Engineer: The target is a beta-lactamase-inhibitor-like PepSY-like domain-containing protein from Sutterella megalosphaeroides.

Target sequence: MADAVPEVVRAYVQTTFGDIPRIEWDFDEDTNTFEADFELAGDREVELRIRPDGTLFSAKEDVPASEIPEYVKAAALKEIPGARILGANKLTDRTGTVLWDVGLRATNNGRFYRNVRIPEQQLKR

Starting minibinder: FSNYFLKKILPPEVLKKVREKLSKYSPNKNYTLPFSLIHDGKKYFFRFAYENGFETPTEIDIKEV

Backbone model:
Amino acid sequence: MADAVPEVVRAYVQTTFGDIPRIEWDFDEDTNTFEADFELAGDREVELRIRPDGTLFSAKEDVPASEIPEYVKAAALKEIPGARILGANKLTDRTGTVLWDVGLRATNNGRFYRNVRIPEQQLKR
Amino acid sequence: FSNYFLKKILPPEVLKKVREKLSKYSPNKNYTLPFSLIHDGKKYFFRFAYENGFETPTEIDIKEV
């Protein structure tokens, strides 16, 4: 049942992302979370699941190549040397663990695309 | 589902067909889904892998011919 979105849930979005003109709200009864779907500038989609108390349950955020942390890009290129980074999805799970799902074009062949998943914790130095 | 680099590489019509294909499969199972599509004379080979407990593919491989 998704009658009204609690103020603390709406506040999470405003505090974290600013004033968003159009948010598509839904409620997931299986996880007891409010789902927020919206776009940032540049066709960047954000999908959040927020608990009724206003804490984050999970997130999936589009991240352009220019905004991917350098240590994430370095780890991805170590797995596929010579590749071109196209962008990523930043995934935050219910424990707060962040995983970078990096999209790559393998340049050896010119026409191959694949992802590599880079955990944030293993990349911190 | 939404995946940023797929939006960057696939024509919108191809992406729509990929989303439709993937929507037929449950995220509660481990499986690999290979398939191909032809669009505007180009052939695309896809391989998507799902892991139990994930809502989106954990592995994505795409070859364009």

Analyst: All structures and outcomes here are model predictions, so experiments might disagree.

Engineer: Would a binder carrying I9Y and D61F be preferred over the starting design?

Analyst: No, predicted binding is far worse. Originally, helix residue Ile9 rests against target Tyr113, and strand residue Asp61 forms a salt bridge with target Arg114. The mutant has no reliable placement, and neither mutation can be blamed alone.

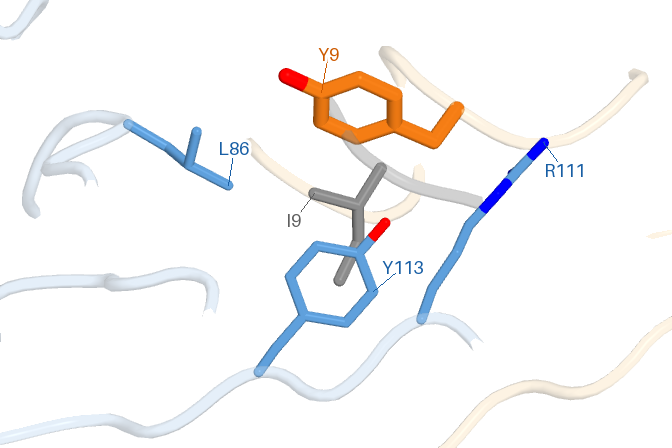
I9Y near target Leu86, Arg111 and Tyr113, with the old side chain gray, the new one orange and target residues blue. The close-ups each come from a single predicted structure, whose polar contacts are dashed; a bond that most other predictions lack is treated as absent in the text.

Engineer: How would K7I change engagement?

Analyst: It weakens predicted engagement. Helix residue Lys7 forms salt bridges with target Glu45 and Asp62 and hydrogen-bonds to the Asp43 backbone. Isoleucine holds no lasting contact, and the binder shifts, suggesting this acidic patch needs a positive partner.

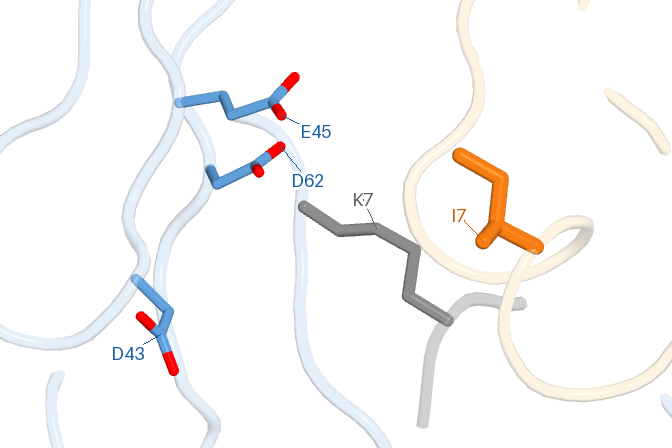
K7I with target Asp43, Glu45 and Asp62.

Engineer: Does F5W tend to improve or spoil binding?

Analyst: It improves predicted binding and becomes the incumbent. Like phenylalanine, tryptophan lies against target Leu86, Gly103 and Asn115, but it also reaches Arg114. The larger ring probably covers this surface better. Binder Lys8 also gains a hydrogen bond to the target's Leu86 backbone.

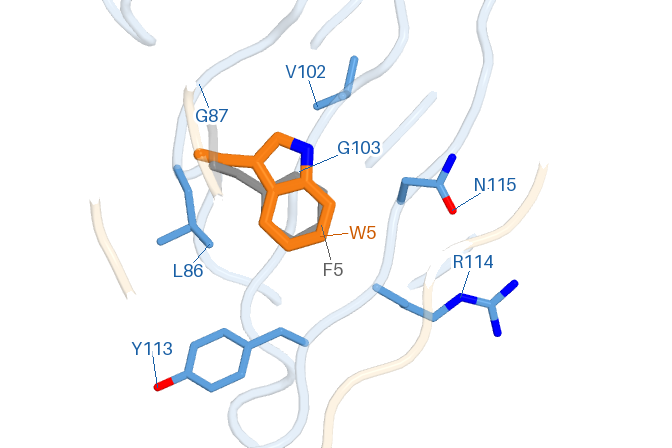
F5W among target Leu86, Gly103, Arg114, Asn115 and neighbors.

Engineer: Is binding lost with D61E?

Analyst: Yes, predicted binding declines. Asp61 only grazes the target in this incumbent, while glutamate leans on target Phe112. Binder Ser2 gains contacts, but Trp5 loses target Arg114, and Thr58 loses target Asn115 and Arg117. Those indirect losses may outweigh the gains.

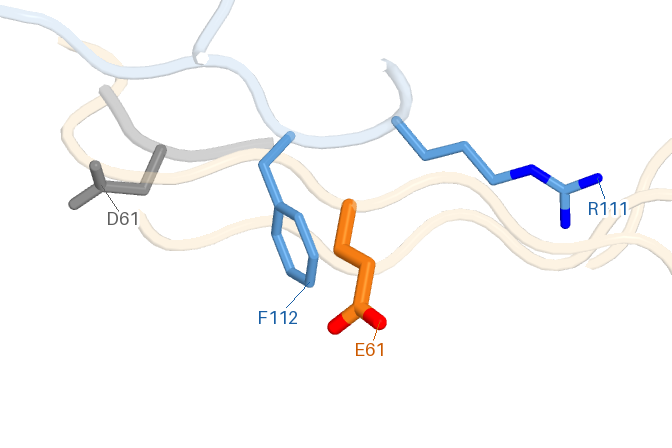
D61E near target Arg111 and Phe112, with the old binder overlaid on the new pose.

Engineer: Would T56E be preferred over the incumbent?

Analyst: Yes, it is predicted to bind better, and it is kept alongside F5W. Loop residue Thr56 only brushes target Lys60 and Arg117. Glutamate, longer and negatively charged, forms a salt bridge with Lys60, which likely explains the gain.

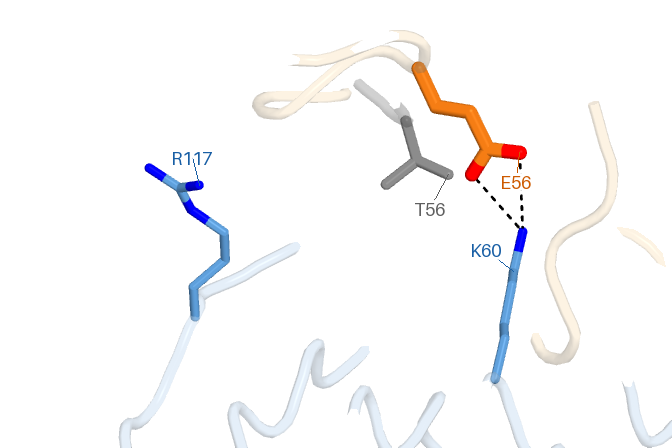
T56E with target Lys60 and Arg117.

Engineer: What does K8R do to engagement?

Analyst: Predicted engagement is about unchanged, so Lys8 stays. Arginine keeps the charge on the helix but gives up the hydrogen bond to the target's Leu86 backbone, which apparently contributes little.

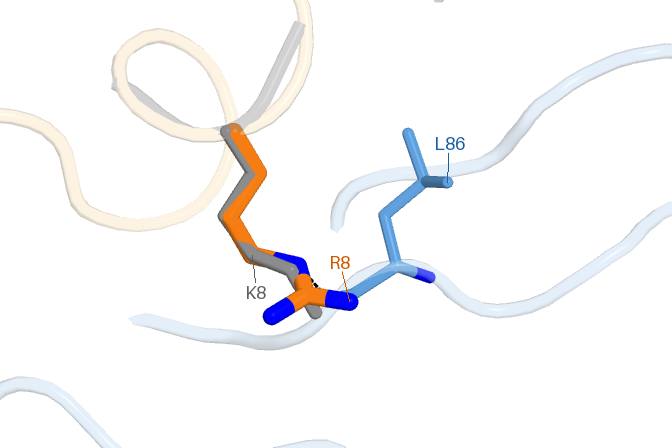
K8R beside target Leu86.

Engineer: Does I9F help or hurt?

Analyst: It hurts predicted binding. Ile9 contacts target Tyr113, whereas phenylalanine meets target Leu86 instead. Both side chains are hydrophobic, so shape probably matters, with the branched one fitting better than a ring.

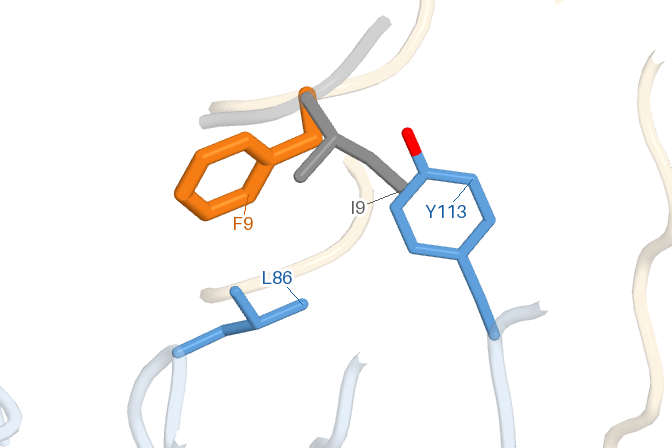
I9F with target Leu86 and Tyr113.

Engineer: Does I60L cost any binding?

Analyst: Yes, predicted binding falls sharply. Binder Ile60 pairs backbone to backbone with target Asn115, while leucine pairs with Tyr113 and rests against it. The strand seems to slip out of register, perhaps because leucine lacks the beta branching that favors strands.

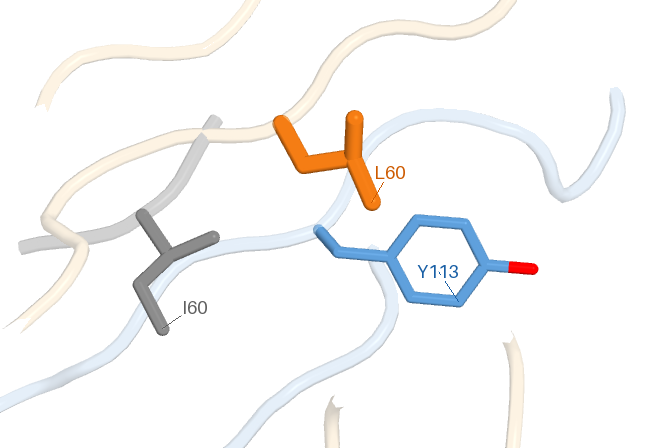
I60L near target Tyr113, with the old binder overlaid on the new pose.

Engineer: Would N3V with E59R beat the incumbent?

Analyst: Yes, predicted binding is better, and both are carried forward. Loop residue Asn3 skims target Asn89 and Asp101, and valine skims only Asn89. Strand position 59 hardly meets target Asn115, before or after the charge reversal. These contacts don't explain the gain, and neither mutation can be credited separately.

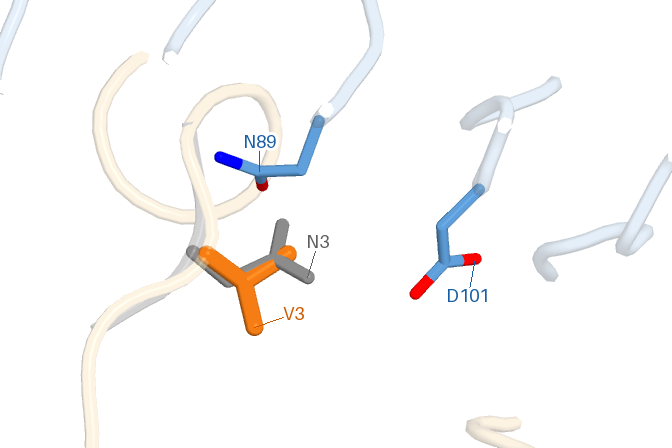
N3V near target Asn89 and Asp101.

Engineer: How would S2N with D61E affect engagement?

Analyst: Predicted engagement stays about level, so neither is adopted. At loop position 2, asparagine keeps the backbone hydrogen bond to target Lys60, and trades serine's bond to Glu45 for one to Asp62 while still touching Glu45. Binder Asp61 bridges to target Arg114 in this incumbent; glutamate drops that link but stays against Phe112.

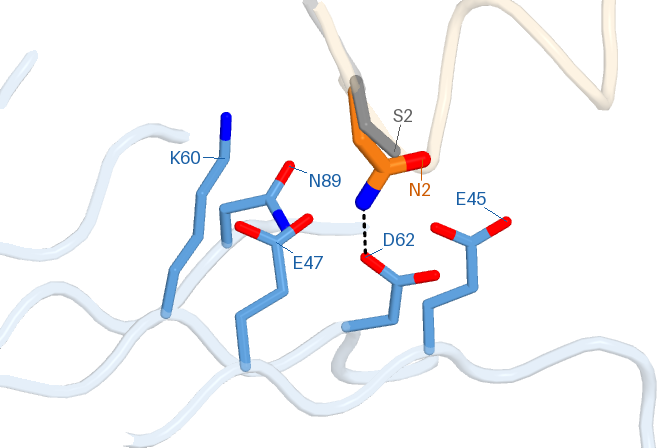
S2N with target Glu45, Glu47, Lys60, Asp62 and Asn89.

Engineer: Does D61E alone improve or spoil this incumbent?

Analyst: It seems to do neither in the predictions, and Asp61 stays. Contact with target Phe112 again survives while the Arg114 salt bridge goes, so that bridge looks dispensable. This mutation hurt an earlier incumbent, suggesting its effect depends on the surrounding sequence.

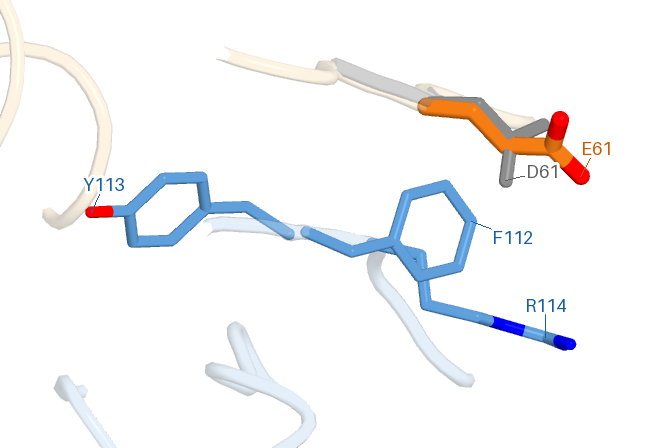
D61E with target Phe112, Tyr113 and Arg114.

Engineer: Is binding lost with S2N alone?

Analyst: No, predicted binding is preserved, though without a gain, so Ser2 remains. The backbone bond to target Lys60 holds, and the other hydrogen bond moves from Glu45 to Asp62. Either small polar residue appears to suit these acids.

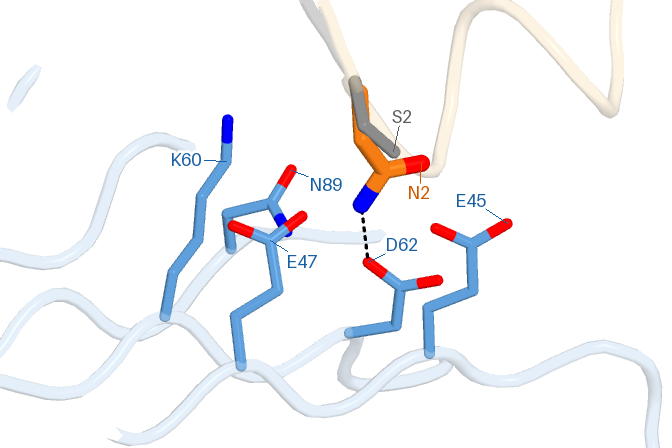
S2N among target Glu45, Glu47, Lys60, Asp62 and Asn89.

Engineer: Would K63L be preferred over the incumbent?

Analyst: No, neither is predicted to bind better, and the incumbent stands. Both side chains lie against target Phe112, and binder Asp61 adds contact with target Arg114. This strand position probably contributes through its hydrocarbon portion rather than its charge.

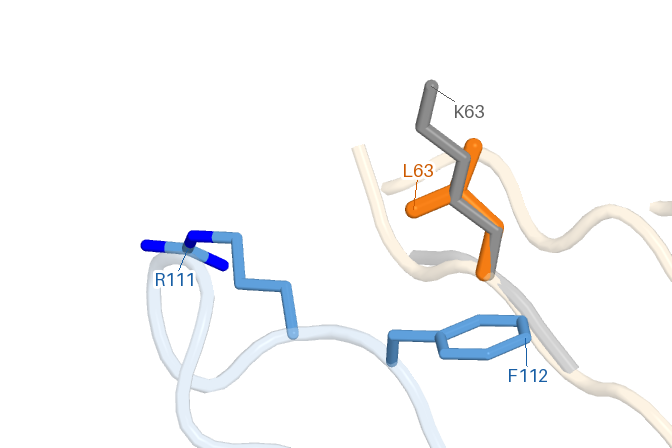
K63L with target Arg111 and Phe112.

Engineer: How would S2N with T58A change engagement?

Analyst: They weaken predicted engagement. Asn2 keeps serine's bonds to target Glu45 and Lys60. On the binder's strand, Ala58 retains the backbone bond to target Asn115 but loses threonine's contact with Arg117, and gains at neighboring positions don't compensate. Since S2N alone is neutral, suspicion falls on T58A.

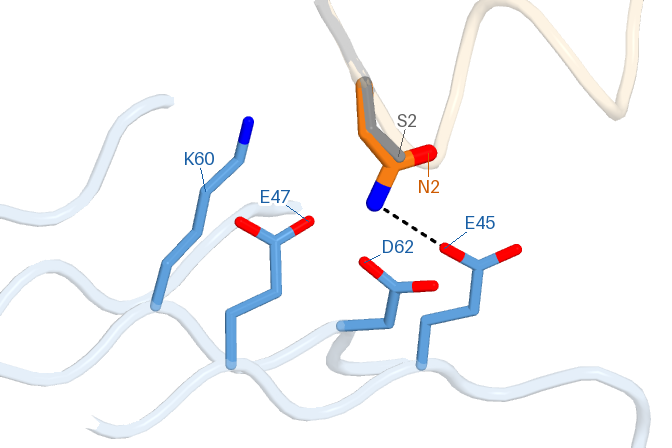
S2N near target Glu45, Glu47, Lys60 and Asp62.

Engineer: Do I60V and K63R together improve or spoil binding?

Analyst: They tend to spoil it in the predictions. Val60 keeps isoleucine's backbone bonds to target Asn115, while Arg63 largely loses lysine's contact with target Phe112. That loss, or valine's smaller bulk, could be responsible; this design can't separate them.

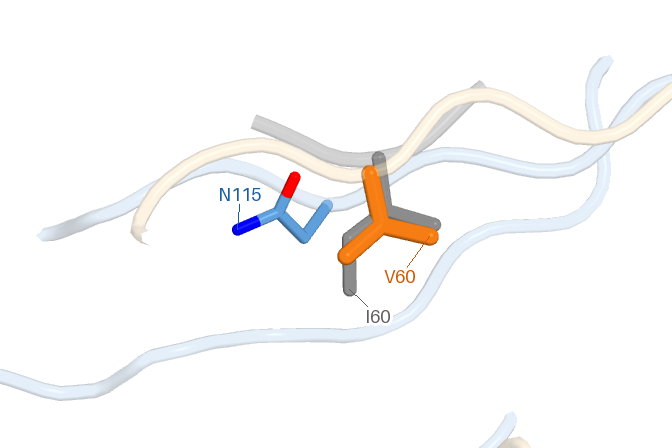
I60V beside target Asn115.

Engineer: Is binding lost with T58A alone?

Analyst: Yes, predicted binding declines. The backbone bond to target Asn115 persists, but contact with Arg117 disappears. New salt bridges, from binder Glu51 to target Arg117 and binder Glu55 to target Arg49, don't rescue it. Threonine probably supplies both useful bulk and a preference for strands.

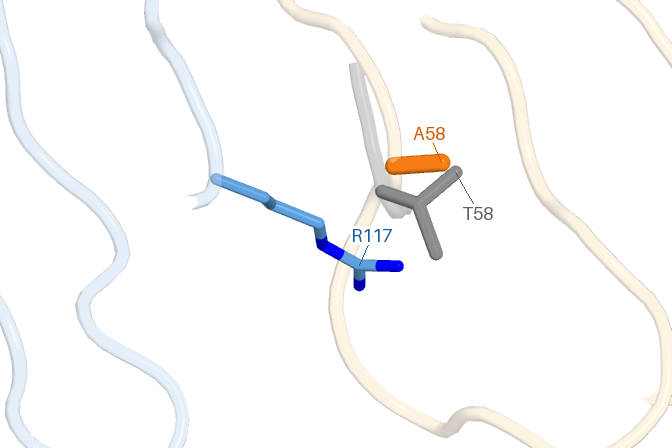
T58A beside target Arg117.

Engineer: Would W5Y be preferred over the incumbent?

Analyst: No, the incumbent is predicted to bind better. Tyrosine keeps target Leu86, Gly103 and Asn115, adds Val102 and hydrogen-bonds to Asp101, but loses Arg114. Like phenylalanine, it may simply cover this surface less well than tryptophan.

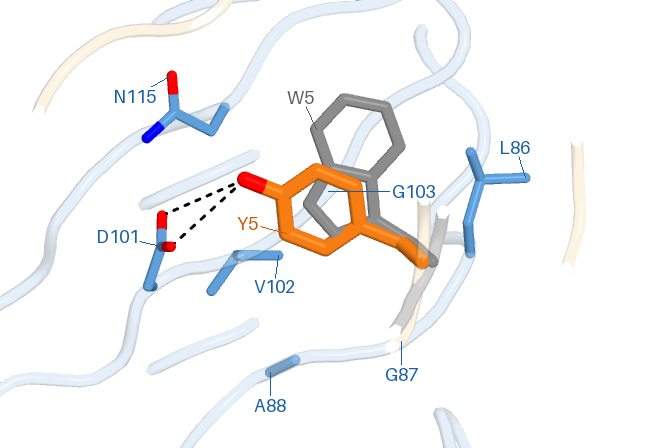
W5Y among target Leu86, Asp101, Val102, Gly103, Asn115 and neighbors.

Engineer: Which design is best overall?

Analyst: The one carrying N3V, F5W, T56E and E59R. Its interface is modelled with confidence, and its predicted binding is far better than the starting design's.

Final sequence: FSVYWLKKILPPEVLKKVREKLSKYSPNKNYTLPFSLIHDGKKYFFRFAYENGFEEPTRIDIKEV

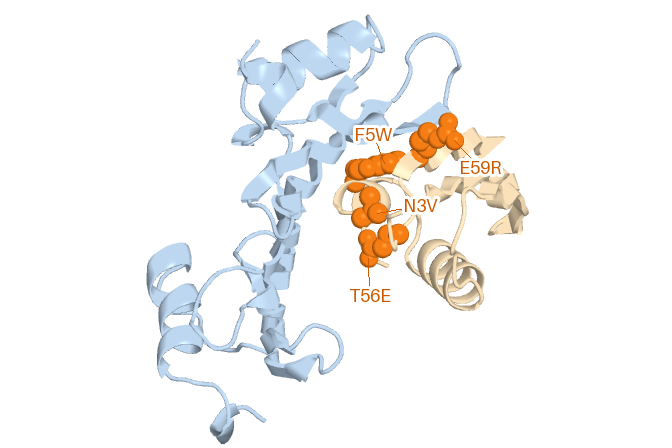
The final complex, with the target pale blue, the binder pale orange and side chains differing from the start as orange spheres.

Engineer: What does this target want from a binder?

Analyst: The predictions favor a helix and a strand working together. On the helix, they favor tryptophan at 5 against target Leu86, Gly103, Arg114 and Asn115, lysine at 7 for target Glu45 and Asp62, and isoleucine at 9 by target Leu86 and Tyr113. Binder Tyr4, never varied, lies across target Asp62, Val63, Pro64 and Gly87.

On the strand, binder Ile60, Ile62 and Glu64 pair through their backbones with target Asn115, Tyr113 and Arg111. The predictions favor keeping isoleucine at 60 and threonine at 58, with a nearby glutamate at 56 for target Lys60. Val3 and Arg59 are supported only as a pair, while binder positions 2, 8 and 63 tolerate some substitution.

They disfavor smaller rings at 5, replacing the charge at 7 with a hydrophobic group, phenylalanine at 9, trimming 58 to alanine, and especially leucine at 60, which appears to shift the strand pairing.